# Mutations in a minibinder against BamD

The target was outer membrane protein assembly factor BamD from Bacteroidota.

Target sequence: MCKKYIGLLLIMCVFAACGEYQKLLKSNDPELKYTKAIEYYDKKDYMRAQSLLDEVAHYYKGTERAEDVLNYLSKCYIGQKDYFSAGEYYQAYCRNYPKGRFAEEAFYMVGYCYYLESEDPRLDQNETYEAIKALQKFVDKYPEGENVTEAYNLLDELNDKLAYKELLSAKLYYNLGTYRGNNYEAAIIVANNALKKYPLTKHREELSFLVFASMYKQSVLSVVAKQDERYREAQDEYYSYINEYPNGKHRKEADRLNKEIEKFLKADRQNTNTENK

Starting minibinder sequence: SSKEEERERKHRMQKLYLEIPGKAVDKVEAEGKEFDDLPPEEQQEILLDFMYDVIPDLDDLEIEELAKIFAEQFGGSPEQAEELARLLKERKRQ

A model of the two together, with the target as the first chain:
């Protein structure tokens, strides 16, 4: 059918009342521009609101209203889903008005903007770290604040993302195994460091199982002189895993590996006992 | 960076989106008329003429971004933005 109608409808709806806006831009009345900018903001016309607020920002510099202008500019960028610019404007608000009327919200919004800009765990996590830093600063500064519960939820999500990134890295090492080195040792180190760094992550079970599975594989591939010690260490990790996750996702595989550990330890005990006969 | 280029393109197209109506209003006022007093059909024709005047100077990514801006202002879907971008690219080739 005719796709031209969709394009024409979109264009027609956007251009309503253009003359009024253009006259406001040419006006020498900054109070009117400010008032109309707020009206545009309330109508969700964030681009026109931002344009008018930019026009009057210099006029209000050094006045009490300068705080309001900066806060509204930040909110306009939020409405446009430009979270990078919004974050920069909220940071400027926090620097210039750390005890201002909107300071609590602005400190939260710095972290929230970084959170919204943060990437999938397989990509660079610079914004994730900045979000964590900003949200932690917010909860420390406003422990009874309106957004504290949400800030903790975002912190949990961001930390889980970082823990998941470490889990992917540890899984890669585990899958490489003995290829060009002892990758099982690397998997153990990465997974244990992740568990130490992110102790409350929802990925804790997967990390814990991976430590056990990697220790088992390392034991199997160890020289005879080290196998007894490493099998016992792997078994300690098995019990740690099943004690924390008795009905865990990996319980059956963990039990299977532990049966192999018990076969080794039983055979080793029998060899030690042959000296008594 | 790729993210930096996307932000700069978005800002350029937002500025253009706001400037097109200004040129239309200036032309009508230079003719001694008030833009808002014109019949709605005439207002739309003038705005479309200025829109079509800038399209040849835009690359495909700029047209796509401009279409996204229009769709967002209507509460439109990403599908509608893609459709508008396609229509504007077809107009450019003519």
């Amino acid at each position: 059918m005719c796709k031209k109608y969709i394009g024409l409808l979109l264009i027609m709806c956007v251009f309503a009342a253009c003359g009024e806006y253009q006259k406001l831009l040419k006006s020498n009345d900054p109070e009117l521009k400010y008032t109309k900018a707020i009206e545009y903001y309330d109508k969700k016309d964030y681009m026109r609101a931002q344009s008018l607020l930019d026009e009057v920002a210099h006029y209000y510099k050094g006045t009490e209203r300068a705080e309001d202008v900066l806060n509204y500019l930040s909110k306009c960028y939020i409405g446009q889903k430009d979270y990078f610019s919004a974050g920069e404007y909220y940071q400027a608000y926090c620097r210039n008005y750390p005890k201002g009327r909107f300071a609590e919200e602005a400190f939260y919004m710095v972290g929230y903007c970084y959170y919204l800009e943060s990437e999938d765990p397989r990509l660079d996590q610079n914004e994730t770290y900045e979000a964590i830093k900003a949200l932690q600063k917010f909860v420390d500064k406003y422990p009874e604040g309106e957004n504290v519960t949400e800030a903790y939820n975002l912190l949990d999500e961001l930390n889980d993302k970082l823990a998941y990134k470490e889990l992917l890295s540890a899984k890669l090492y585990y899958n490489l195994g003995t290829y060009r080195g002892n990758n099982y040792e690397a998997a153990i180190i990465v997974a244990n460091n992740a568990l130490k760094k992110y102790p409350l992550t929802k990925h804790r079970e997967e990390l814990s199982f991976l430590v056990f599975a990697s220790m088992y594989k390392q034991s199997v591939l160890s020289v005879v002189a080290k196998q007894d010690e490493r099998y016992r260490e792997a078994q300690d990790e098995y019990y740690s895993y099943i004690n924390e996750y008795p009905n865990g996702k990996h319980r059956k595989e963990a039990d299977r590996l532990n049966k192999e550990i018990e076969k080794f330890l039983k055979a080793d005990r029998q060899n030690t006992n042959t000296e008594n006969k | 960076s790729s993210k930096e280029e996307e932000r700069e393109r978005k800002h350029r197209m937002q500025k253009l989106y706001l400037e097109i109506p200004g040129k239309a209003v200036d032309k009508v006022e230079a003719e001694g008329k008030e833009f808002d007093d014109l019949p709605p059909e005439e207002q739309q024709e003038i705005l479309l003429d200025f829109m079509y005047d800038v399209i040849p100077d835009l690359d495909d990514l700029e047209i796509e971004e401009l279409a996204k801006i229009f769709a967002e202002q209507f509460g439109g879907s990403p599908e509608q933005a893609e459709e508008l971008a396609r229509l504007l690219k077809e107009r450019k080739r003519q």

All structures and mutational effects described here were computed by prediction rather than measured.

## Candidate 1: R7->P

R7->P was predicted to weaken binding greatly relative to the starting design. In the binder's first helix, R7 had packed against target F84 and formed a salt bridge with target E117. With proline there, the complex could not be modelled reliably. Proline cannot supply that charge and may also have distorted the helix. The starting design remained the running best.

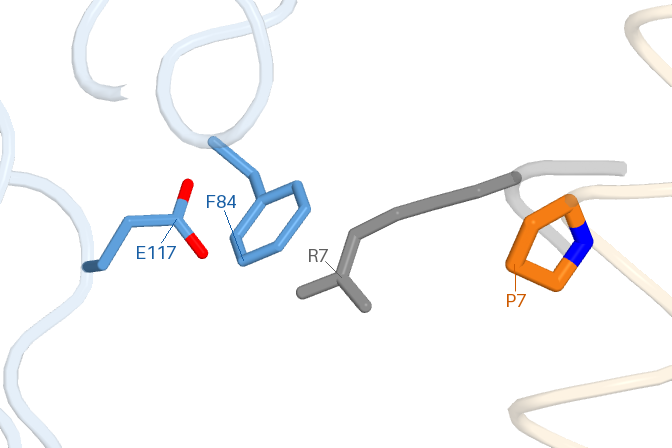
R7->P is shown near target F84 and E117, with the old side chain in gray, the new one in orange and target residues in blue. Throughout, dashed lines are the polar contacts of just the one model drawn; a bond that most other predictions lack is treated as absent in the text.

## Candidate 2: Q44->M

In the binder's second helix, Q44->M was predicted to be neutral. Glutamine had rested against target M12, and methionine touched both M12 and L8, while binder Y17 picked up target F15. A nonpolar side chain suits such neighbors, but the extra packing brought no evident benefit, and the mutation was not kept.

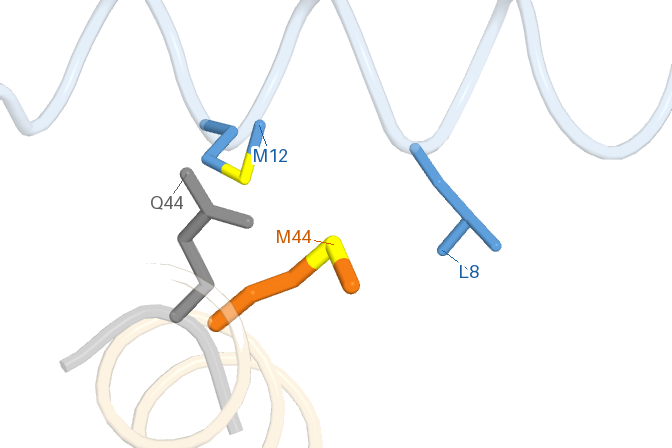
Q44->M is shown with target L8 and M12.

## Candidate 3: F74->Y

Predicted binding was essentially unchanged by F74->Y, in the binder's third helix. Phenylalanine had packed against target L10, C13 and V14, whereas tyrosine retained only C13. Elsewhere, binder K3 and V25 gained packing with target E117 and G19, respectively, and binder E83 lost target K3. The phenylalanine's broader contact therefore seemed dispensable. The running best did not change.

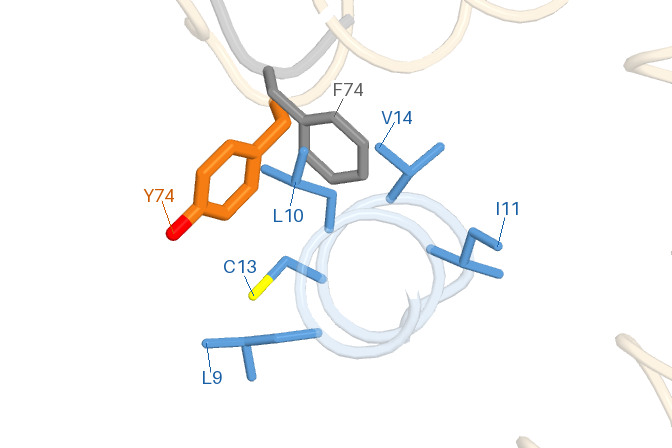
F74->Y is shown beside target L10, C13 and V14.

## Candidate 4: L87->E

The mutation L87->E, in the binder's fourth helix, was predicted to be neutral. Leucine had lain against target K4, while glutamate hydrogen-bonded to the backbone of target G7. Other packing was reshuffled, with target I11, for example, passing from binder L48 to F70. These gains and losses may have offset each other, and the mutation was set aside.

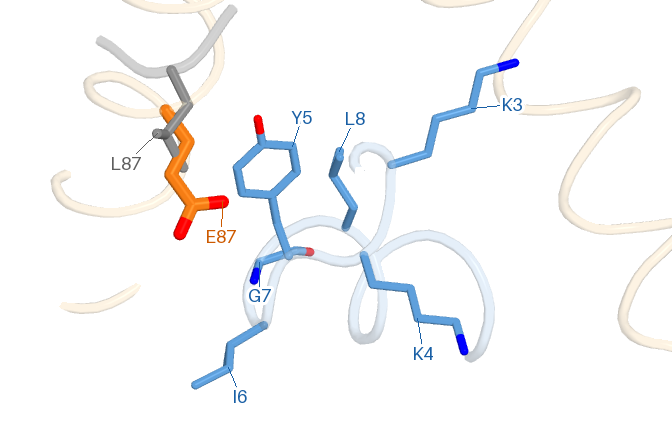
L87->E is shown along the target stretch from K3 to L8.

## Candidate 5: F74->N

F74->N was predicted to strengthen binding. The small, polar asparagine gave up the packing against target L10, C13 and V14 and found no stable partner, while binder K3 gained packing with target E119. These contacts do not readily explain the improvement. Since tyrosine had been neutral, one possibility is that removing the aromatic ring let the target's hydrophobic N-terminal segment settle differently. This candidate became the running best, and N74 was carried forward.

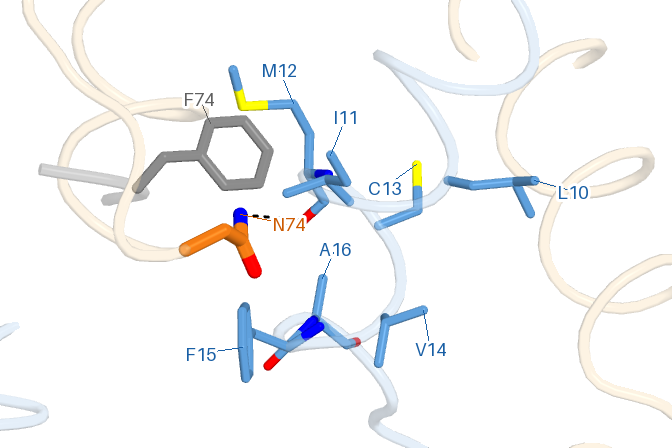
F74->N is shown with target residues L10 through A16.

## Candidate 6: Q73->R

At the neighboring position in the third helix, Q73->R was predicted to be deleterious. Arginine preserved the glutamine's packing against target M47 and added a salt bridge to target D45, so the contacts alone did not account for the decline. An exposed salt bridge often yields little, because both charges must shed water to form it. The running best kept Q73.

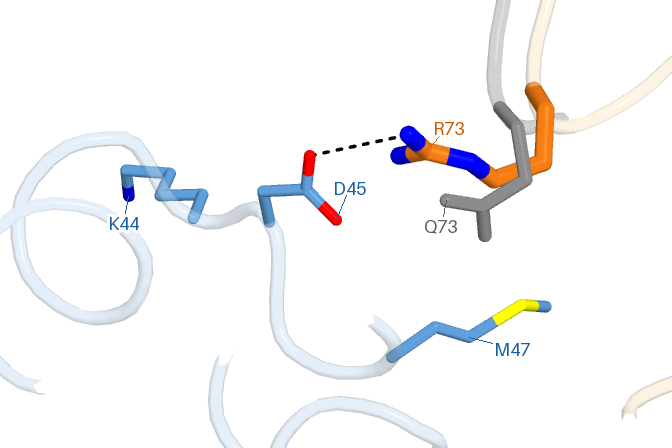
Q73->R is shown with target K44, D45 and M47.

## Candidate 7: E65->M

E65->M was predicted to leave binding about the same. Neither side chain at this third-helix position made lasting contact with the target, which probably explains the tolerance. Elsewhere, binder D36 gained a hydrogen bond to the backbone of target C18, while binder K10 and Q14 lost theirs to target Q80. The mutation was not retained.

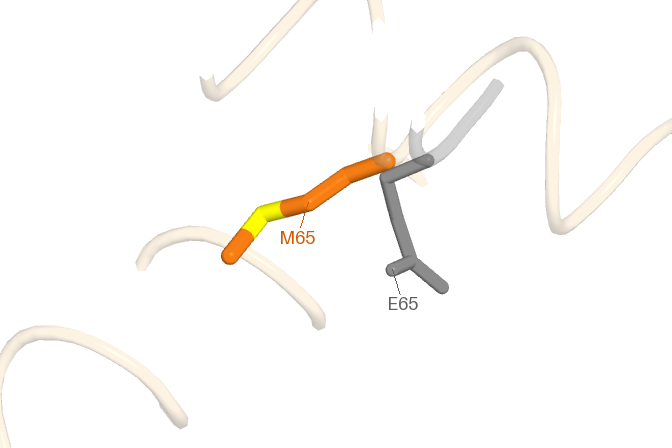
E65->M is shown with no target residue close enough to be drawn.

## Candidate 8: Q73->K

Binding was predicted to weaken with Q73->K. Lysine still packed against target M47, but binder I69 lost its contact with that methionine, and binder K3 no longer packed against target E119. Both lysine and arginine had now fared worse than glutamine, suggesting that a long, positively charged side chain suited this site poorly. The F74->N design remained the running best.

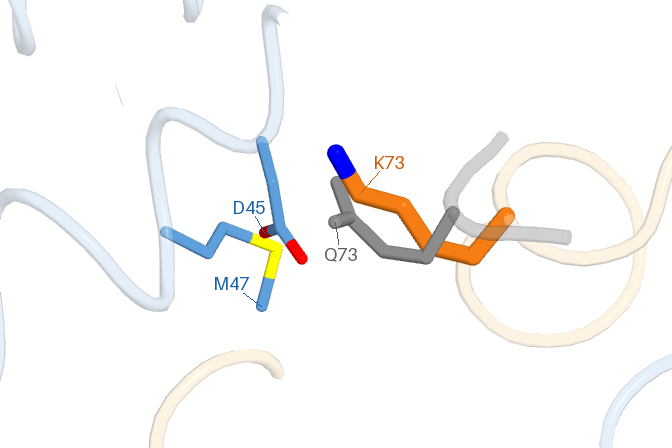
Q73->K is shown next to target D45 and M47.

## Candidate 9: L87->E

Introduced this time alongside N74, L87->E was again predicted to be neutral. In the running best, leucine only grazed target L8. Glutamate packed against target Y5 and hydrogen-bonded to the L8 backbone, while binder F70 gained target I11 and binder K3 lost its packing with target E119. The changing partners of position 87 suggested a loosely defined part of the interface. Leucine stayed.

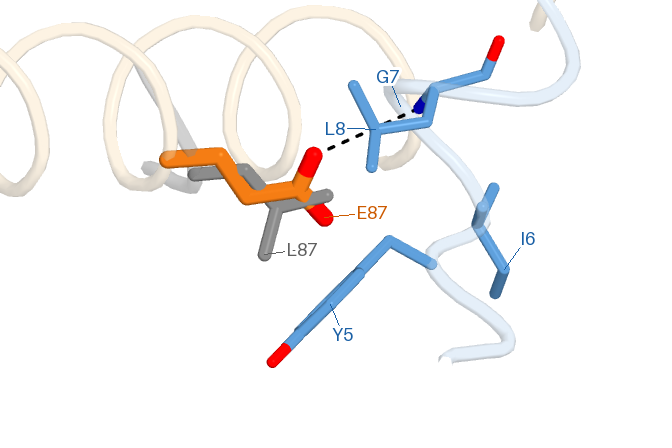
L87->E is shown with target Y5, I6, G7 and L8.

## Candidate 10: L18->Y

L18->Y, in the binder's first helix, was predicted to weaken binding. Leucine had packed against target M47. Tyrosine kept that contact, reached target Y21 and hydrogen-bonded to the backbone of M47 and R48. Farther along the helix, however, binder K3 lost its packing with target E119, and binder K10 lost its hydrogen bond to the target Q80 backbone. Accommodating the larger ring may have nudged the helix out of position. The mutation was dropped.

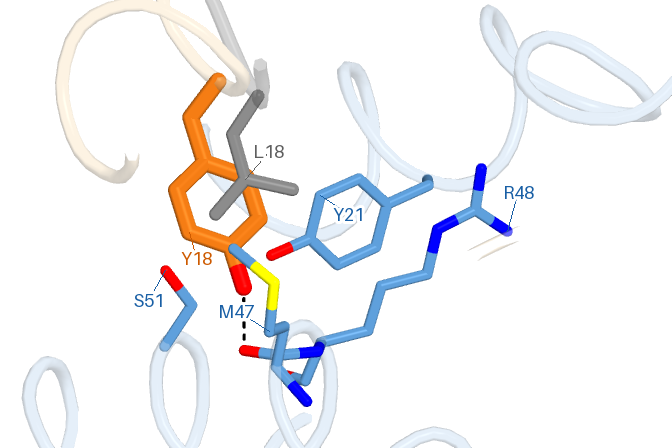
L18->Y is shown among target Y21, M47, R48 and S51.

## Candidate 11: P21->W

A large loss of binding was predicted for P21->W. The compact proline, in the binder's first helix, had sat against target C18, but the tryptophan variant yielded no trustworthy binding arrangement. With no new contacts to interpret, crowding by the bulky, rigid indole ring was only a plausible explanation. The running best was unchanged.

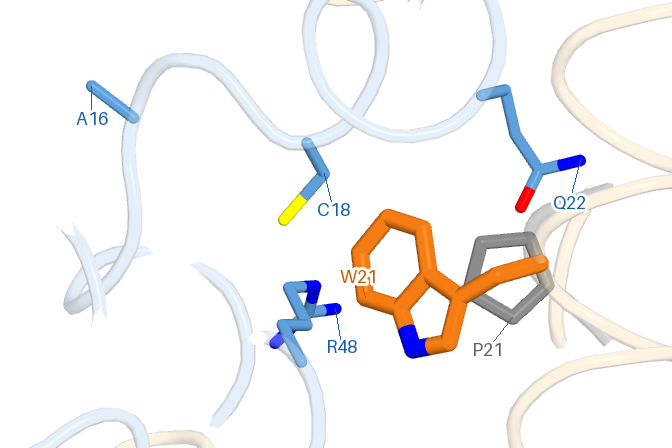
P21->W is shown near target A16, C18, Q22 and R48.

## Candidate 12: P21->E

P21->E was predicted to be beneficial. Glutamate maintained the packing against target C18, packed against and hydrogen-bonded to target Q22, and formed a salt bridge with target R48. Unlike tryptophan, it offered a flexible chain with a charge complementary to the site, which probably helped.

The binder also shifted on the target. Binder R7, H11 and L18 gained packing with target D82, Y77 and Y21, respectively, while the packing of binder K3 on target E119 and the salt bridge from binder E29 to target K26 disappeared. This candidate became the running best, carrying F74->N + P21->E.

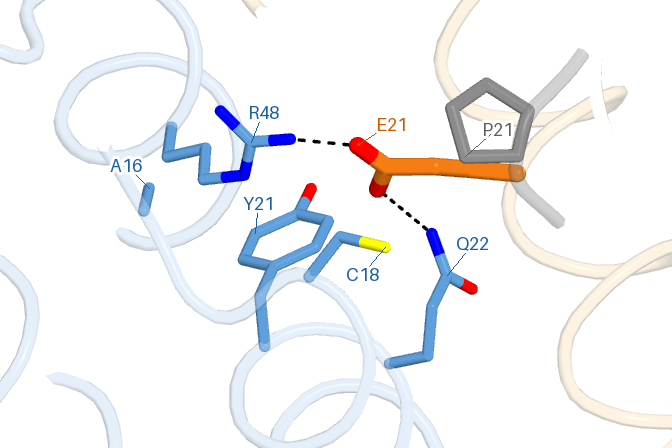
P21->E is shown with target C18, Y21, Q22 and R48.

## Candidate 13: Q73->R

On this new background, Q73->R was predicted to be strongly deleterious. Binder Q73 now hydrogen-bonded to target R48 as well as packing against target M47. Arginine kept M47 and again paired with target D45, but it replaced the hydrogen bond with a positive charge close to R48. Binder Y17 also lost target M47, and binder D36 lost its packing on target G19. Charge repulsion and the missing hydrogen bond could explain the steeper penalty this time. Glutamine was retained.

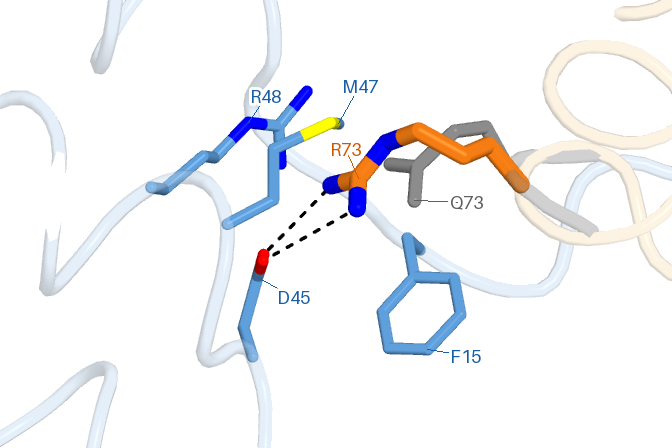
Q73->R is shown with target F15, D45, M47 and R48.

## Candidate 14: Q14->L

Q14->L was predicted to weaken binding sharply. Glutamine, in the binder's first helix, had packed against target M47 and hydrogen-bonded to target Q80. Leucine kept only the M47 contact, and binder H11 lost its packing against target Y77. The branched side chain may have fitted poorly and disturbed the adjacent helical turn, although these changes did not establish the cause. The running best stood.

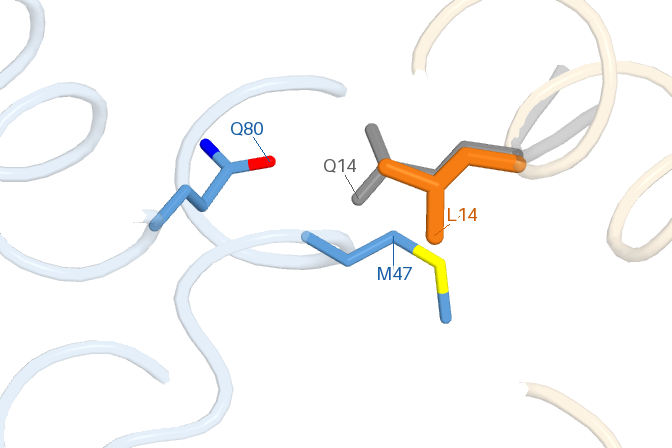
Q14->L is shown beside target M47 and Q80.

## Candidate 15: D36->P

In the loop after the binder's first helix, D36->P was predicted to be highly deleterious. Aspartate had packed against target A17 and G19 and hydrogen-bonded to the backbone of C18, G19 and E20. Proline, which has no polar side-chain group, merely touched G19. Binder E21 and V25 also lost packing with target Q22 and G19, and binder E29 lost its salt bridge to target K23. The aspartate thus appeared to anchor this region, and it was kept.

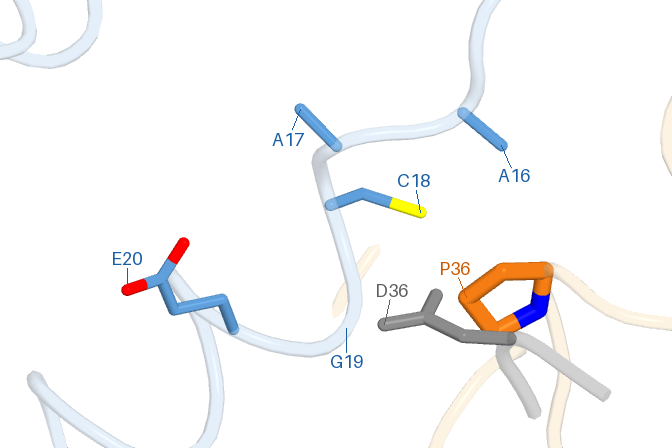
D36->P is shown against target residues A16 through E20.

## Candidate 16: L87->M

No appreciable change in binding was predicted for L87->M. Leucine made only glancing contact with target K4, whereas methionine packed against target Y5 and L8. As with glutamate, new contacts from this fourth-helix position brought no advantage, suggesting that it contributed little. The mutation was not carried forward.

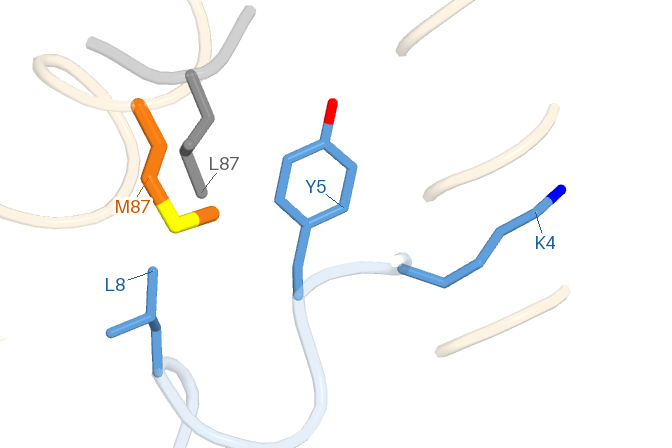
L87->M is shown with target K4, Y5 and L8.

## Candidate 17: Q14->P

Binding was predicted to strengthen with Q14->P. Like leucine, proline kept the packing against target M47 and gave up the hydrogen bond to target Q80, so losing that bond could not alone explain the leucine result. Binder R7 traded its packing on target D82 for a salt bridge to target E127, binder H11 gained a hydrogen bond to target S85, and binder E83 picked up target L8. Proline often disrupts helices, but here its compact ring or a slight bend may have aligned the preceding turns better. This candidate became the running best.

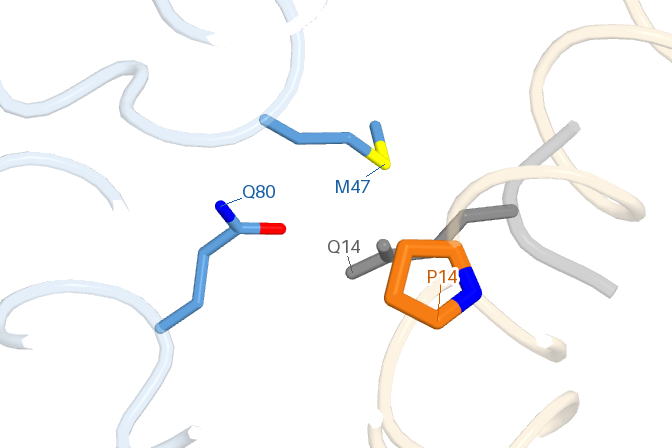
Q14->P is shown beside target M47 and Q80.

## The final design

The best design overall carried F74->N + P21->E + Q14->P. It was predicted to bind much more strongly than the starting design, and its interface was modelled with confidence.

Final minibinder sequence: SSKEEERERKHRMPKLYLEIEGKAVDKVEAEGKEFDDLPPEEQQEILLDFMYDVIPDLDDLEIEELAKIFAEQNGGSPEQAEELARLLKERKRQ

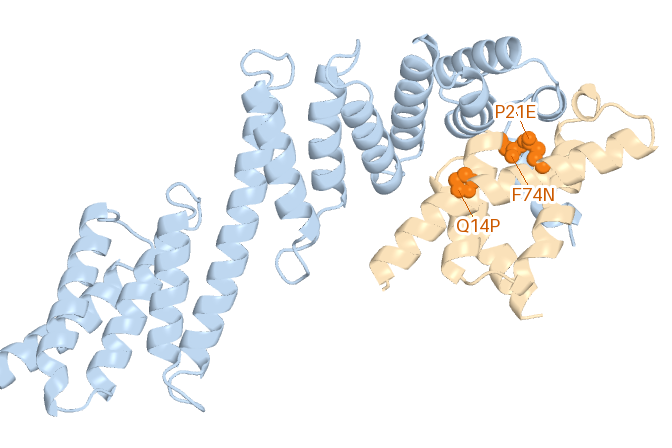
The whole final complex is shown with the target in pale blue, the binder in pale orange and the side chains that differ from the start as orange spheres.

## What the predictions favor against BamD

The predictions favored an interface carried largely by the binder's first helix and the following loop. At one end, positive side chains at binder positions 3 and 7 met target E117, E119 and E127, while binder H11 engaged target Y77 and S85. At the other, acidic binder D26, E29 and E34 met target K26 and K23, and binder D36 gripped the backbone from target C18 to E20. Of these positions, only 7 and 36 were mutated.

Between them, target M47 was surrounded by binder P14, Y17, L18, I69 and Q73. Compact proline was preferred at binder position 14 and leucine over tyrosine at 18. Beside target R48, the predictions favored glutamate at binder position 21 and neutral, hydrogen-bonding glutamine at 73. Small, polar asparagine, which touched target M12 in the final complex, was preferred to an aromatic ring at 74. The substitutions tried at binder positions 44, 65 and 87 made little difference.

The binder changes to avoid, according to the predictions, were proline at 7 or 36, leucine at 14, tyrosine at 18, tryptophan at 21 and a positive charge at 73.